The target is a GYD domain-containing protein from Alphaproteobacteria.

Target sequence: MIVRFRYGSTNLNRLFELEDNIEAAIKAAHAGEFDGDEIATDGSDGFLYMFGPSADRLFEVVIPVLKTVDFMRGAEVTRKYGPMGKEVQETTTVLPDK

Starting antibody Fv, with VH and VL each numbered sequentially: VH: QVQLQQSGGGSVKPGGSLKLSCSASGFTVSDYAMSWVRQTPEKRLEWVASMDLNGELNYPDTVKGRFTISRDTVKNIVYLQMSSLRSEDTAMYYCVRLEYYIMYWGQGTTVTVSS VL: DVLLTQTPLSLPVSLGEQASISCRSSQSLTRGKTNKYLEWYLQKPGQSPKLLIYKASTRESGVPDRFSGSGSGTDFTLKISRVEAEDLGIYYCFQTLQVPFTFGGGTKLEIK

All structures and binding outcomes described here are computational predictions, and none comes from an experiment.

The first design combines VH D52S, VH L53V and VL T96D. In the starting parent, VH Asp52 touches target Ser9, VH Leu53 lies against target Gly8, Asp42 and Ser44, and VL Thr96 meets target Thr41. Together the changes are predicted to destabilize the complex greatly, and the parent stays. The variant cannot be placed reliably on the target, so no contacts explain the loss.

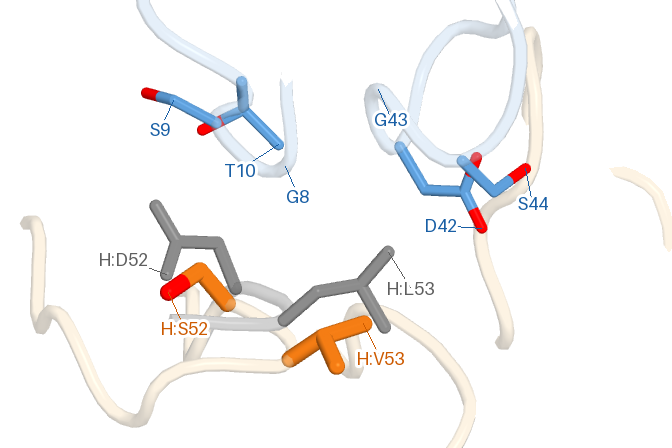
VH L53V and D52S are overlaid on the parent's pose near target Gly8, Ser9, Asp42 and Ser44, with old side chains gray, new ones orange and target residues blue. Only one of the repeated predictions is pictured each time, with dashes for its possible hydrogen bonds; the text follows the consensus of the predictions, so the two can differ.

VH N58I replaces a CDR-H2 asparagine that grazes target Thr10. It has a neutral influence on predicted binding and is not kept. The isoleucine only brushes target Thr10 and Asn11, probably too peripheral a contact to reward a hydrophobic side chain.

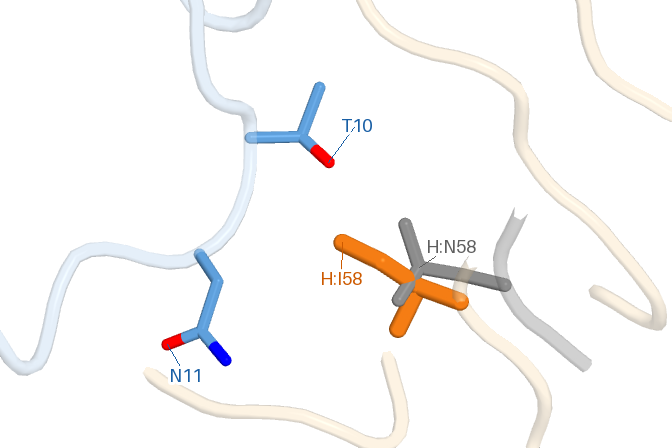
VH N58I is shown with target Thr10 and Asn11.

VL K33S removes a CDR-L1 lysine that forms a salt bridge with target Glu33 and a backbone hydrogen bond with target Asp35. The variant is predicted to bind about as well, and the parent stays. Serine keeps the backbone bond and adds hydrogen bonding to Asp35, which may offset the lost salt bridge.

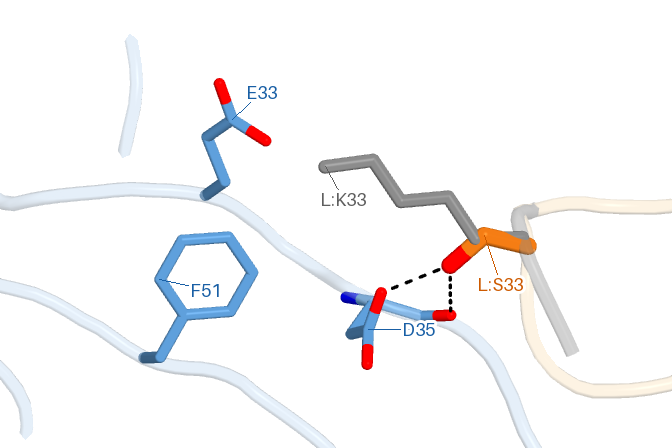
VL K33S is shown with target Glu33 and Asp35.

The next design combines VH A33V, Y100G and M103F. VH Ala33 touches target Asp42, while VH Met103 has no stable target contact. VH Tyr100, in CDR-H3, rests against target Ala40 and Asp45 and hydrogen-bonds to Thr41 and Asp45. The changes stabilize the modelled complex, and this design becomes the parent. The VH Gly100 backbone bonds to target Thr41 and Asp42, VH Val33 additionally reaches target Thr10, and VH Asp52 gains hydrogen bonds to that threonine. Glycine may let CDR-H3 fit the target loop more closely, although this design alone cannot assign credit.

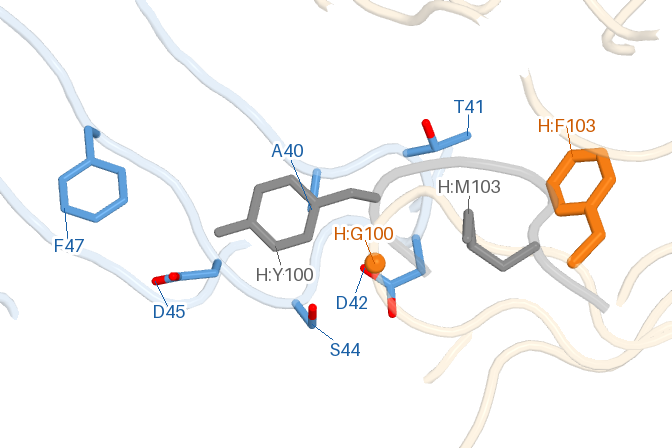
VH Y100G and M103F are shown with target Ala40, Thr41, Asp42 and Asp45.

VH L98R, VH G100F and VL K55D are applied together. VH Leu98 and Gly100 both engage target Thr41 and Asp42, and VL Lys55 forms a salt bridge with target Glu38. The combination strongly disfavors predicted binding and is dropped. The arginine makes only marginal contact, the phenylalanine touches target Ala40 but loses the bonds to Asp42, and the aspartate disengages from Glu38. Poorer loop fit and charge repulsion could both contribute.

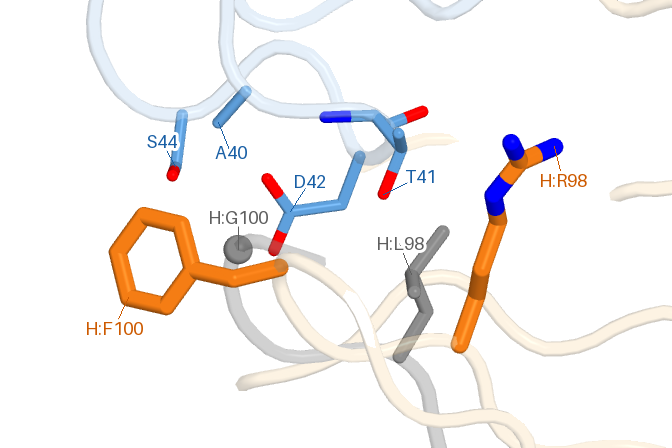
VH G100F and L98R are shown with target Ala40, Thr41 and Asp42.

VH L98K alone replaces the leucine lying against target Thr41 and Asp42. The variant is predicted to bind worse, so leucine stays. Lysine only skims those residues, and VL Phe101 loses its contact with target Thr41. Despite the nearby acid, this site appears to prefer nonpolar packing to a positive charge.

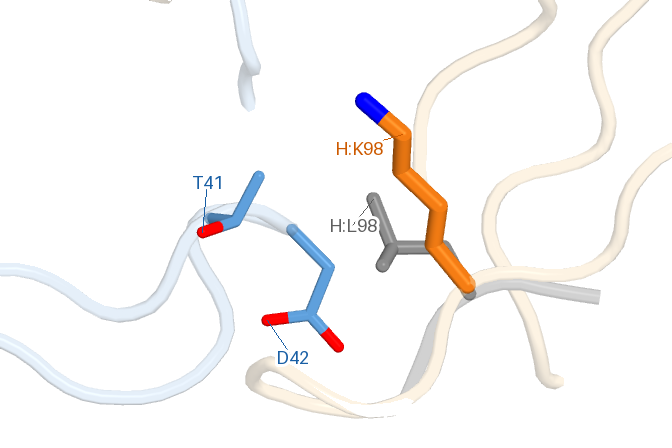
VH L98K is shown with target Thr41 and Asp42.

VH N58G removes the side chain that lightly touches target Thr10. The change destabilizes the computed complex and is discarded. Glycine makes no lasting contact, and VL Val99 loses touch with target Asn11. Because the original contact is so slight, added flexibility in CDR-H2 is a plausible cause.

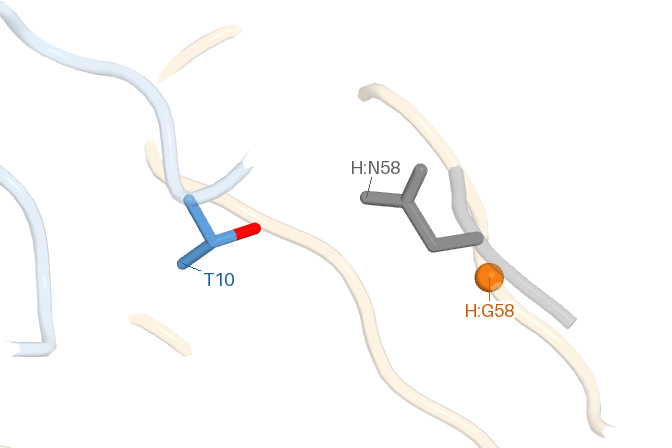
VH N58G is shown with target Thr10.

Another design combines VH D52Y, VH Y101L and VL V99E. VH Asp52 hydrogen-bonds to target Ser9 and Thr10, VH Tyr101 bonds to the target Ile39 backbone and touches Ala40, and VL Val99 lies against target Thr10 and Asn11. The changes strongly disfavor predicted binding, and the parent stays. No reliable binding mode emerges. Added bulk and charge beside target Thr10 may be responsible, but the individual effects are unresolved.

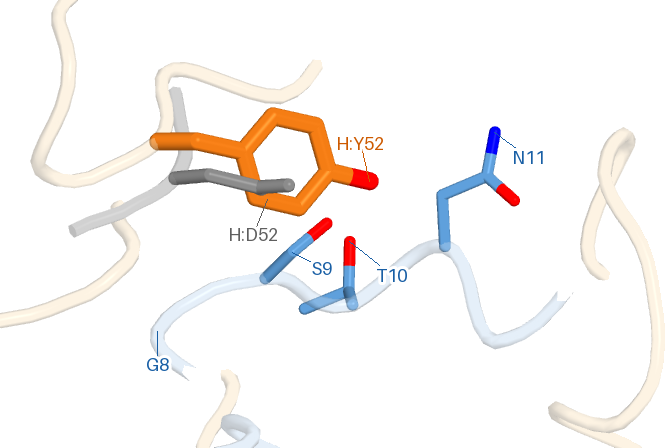
VH D52Y is overlaid on the parent's pose near target Gly8, Ser9, Thr10 and Asn11.

VH G100Y restores tyrosine where glycine bonds through its backbone to target Thr41 and Asp42. The variant is predicted to bind far worse, so glycine stays. Tyrosine recovers its contacts with target Ala40 and Asp45 but does not bond to Asp42, and neighboring VH Tyr101 loses its hold on target Ile39 and Ala40. This reversion isolates the importance of glycine in this parent. The earlier design containing VH Phe100 loses the same Tyr101 contacts, suggesting that an aromatic ring here displaces its neighbor.

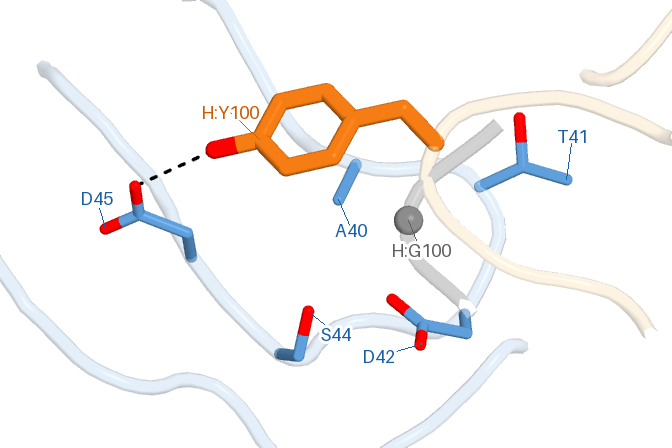
VH G100Y is shown with target Ala40, Thr41, Asp42 and Asp45.

VL G32K adds a side chain at a CDR-L1 position with no persistent target contact. It is predicted to stabilize the complex and is carried forward. Lysine forms salt bridges with Asp20 and Glu23 on a target helix and lies against Phe34 and Gly36 on a target strand. VL Thr34 also gains hydrogen bonds to that strand's backbone. A long, positive side chain probably suits this acidic patch because it can span both elements.

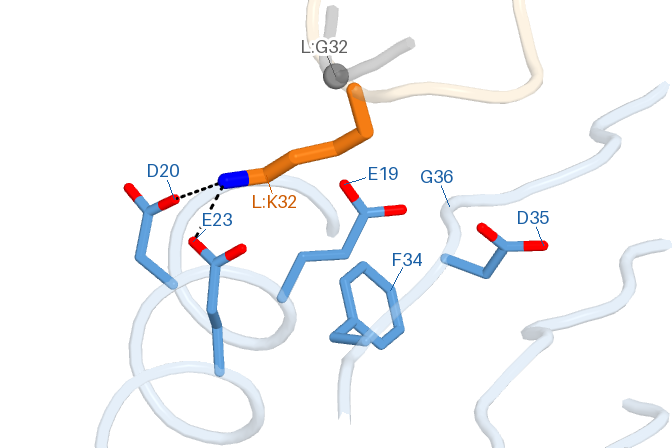
VL G32K is shown with target Asp20, Glu23, Phe34 and Gly36.

VH L53M exchanges a leucine that touches target Gly8 and Ser44. Its influence on predicted binding is neutral, and the parent stays. Methionine retains only the Ser44 contact, suggesting that the contact with Gly8 contributes little.

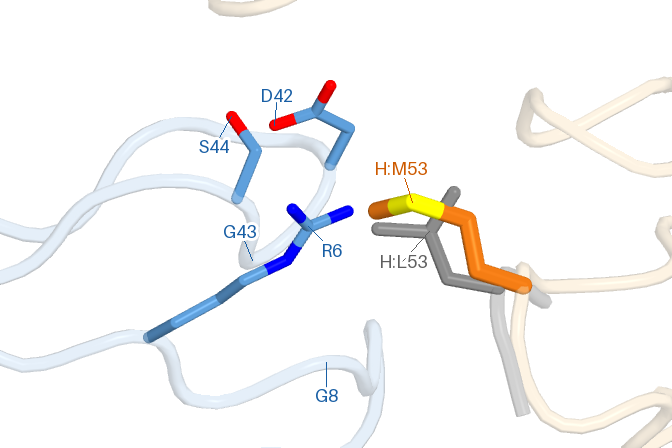
VH L53M is shown with target Gly8 and Ser44.

VL T96S removes a methyl group from a CDR-L3 residue that meets target Thr41. The variant is predicted to bind worse and is not kept. Serine still touches Thr41, but VL Glu39 loses its hydrogen bond to that residue. The branched side chain may help hold this polar contact in place.

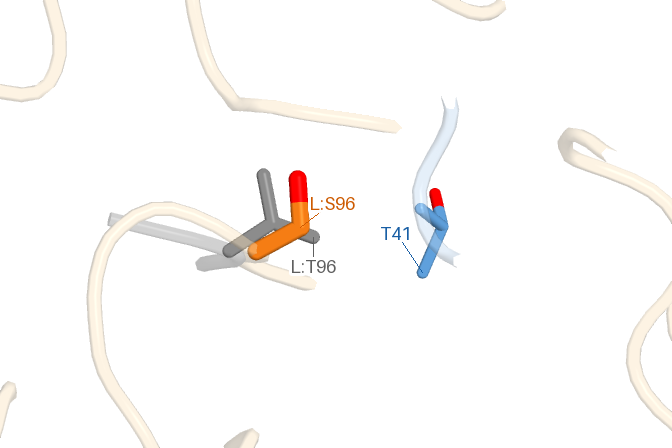
VL T96S is shown with target Thr41.

VL N35S shortens a CDR-L1 residue that touches and hydrogen-bonds to target Asp37. It stabilizes the modelled complex, giving a new parent. Serine bonds to the Asp37 backbone instead, while VL Lys32 gains contact with target Glu19 and Glu23, and VL Lys33 with target Glu33. The smaller residue may let the loop settle closer, although VL Thr34 loses its bond to target Asp37.

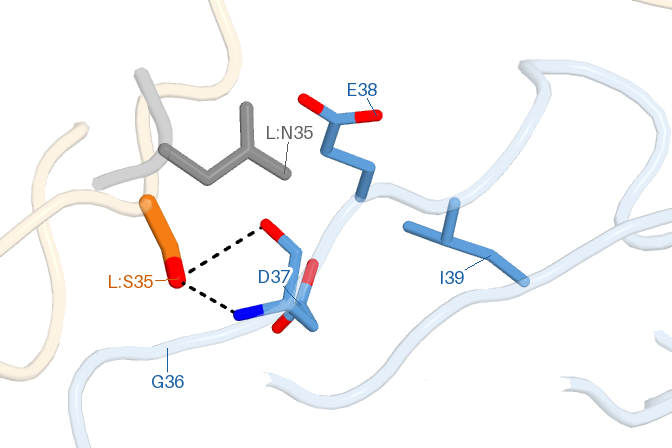
VL N35S is shown with target Gly36, Asp37 and Glu38.

VL K32R replaces the lysine paired with target Asp20 and Glu23. The change is neutral for predicted binding, and lysine stays. Arginine keeps those salt bridges and adds another with target Glu19, while VL Arg31 loses its hydrogen bond to the target Phe16 backbone. Either long, positive side chain appears to satisfy the site.

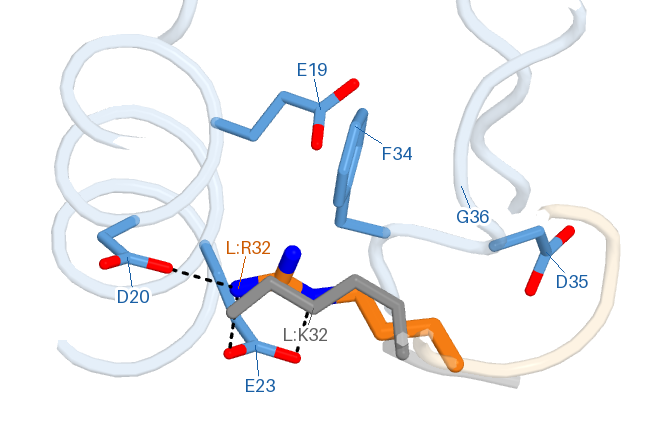
VL K32R is shown with target Glu19, Asp20 and Glu23.

VH N58D, VH L98I and VL K33R are applied together. VH Asn58 grazes target Thr10, VH Leu98 lies against target Thr41 and Asp42, and VL Lys33 engages target Glu33 and Asp35. The variant is predicted to bind about as well, and the parent stays. Aspartate makes no stable contact, isoleucine preserves the packing, and arginine moves the salt bridge from Glu33 to Asp35 while keeping the backbone bond. The changes seem tolerated, although opposing effects could cancel.

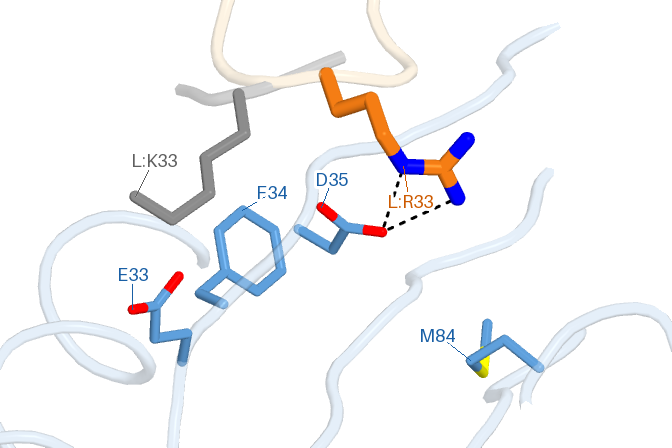
VL K33R is shown with target Glu33 and Asp35.

The best design overall carries VH A33V, Y100G and M103F with VL G32K and N35S. It is predicted to bind far better than the starting Fv, and its interface is modelled with confidence.

Final sequence: VH: QVQLQQSGGGSVKPGGSLKLSCSASGFTVSDYVMSWVRQTPEKRLEWVASMDLNGELNYPDTVKGRFTISRDTVKNIVYLQMSSLRSEDTAMYYCVRLEGYIFYWGQGTTVTVSS VL: DVLLTQTPLSLPVSLGEQASISCRSSQSLTRKKTSKYLEWYLQKPGQSPKLLIYKASTRESGVPDRFSGSGSGTDFTLKISRVEAEDLGIYYCFQTLQVPFTFGGGTKLEIK

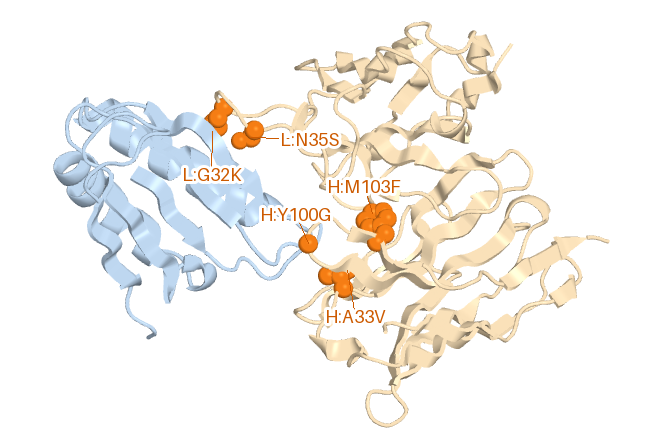
The final complex is shown with the target in pale blue, the binder in pale orange and the side chains that differ from the start as orange spheres.

The predictions favor a binder that fits closely around target Ile39 to Asp42. This calls for glycine at VH 100, which bonds through its backbone and appears to leave room for VH Tyr101, and an aliphatic side chain at VH 98. Threonine is preferred to serine at VL 96, where it joins VL Glu39 in engaging target Thr41.

Along the target's acidic helix and strand, the predictions favor lysine or arginine at VL 32 and a small, polar serine at VL 35. VL Arg31 and Lys55 supply further salt bridges, while VL Tyr37 and Leu97 cover target Phe16. Around target Thr10, the favored design uses hydrogen bonds from VH Asp52 and nonpolar contacts from VH Val33, VL Val99 and VL Phe101, though none of these is tested alone.

VL 33 and VH 53 tolerate some substitution, as does VH 58. The predictions argue against an aromatic ring at VH 100, a positive charge at VH 98 and glycine at VH 58.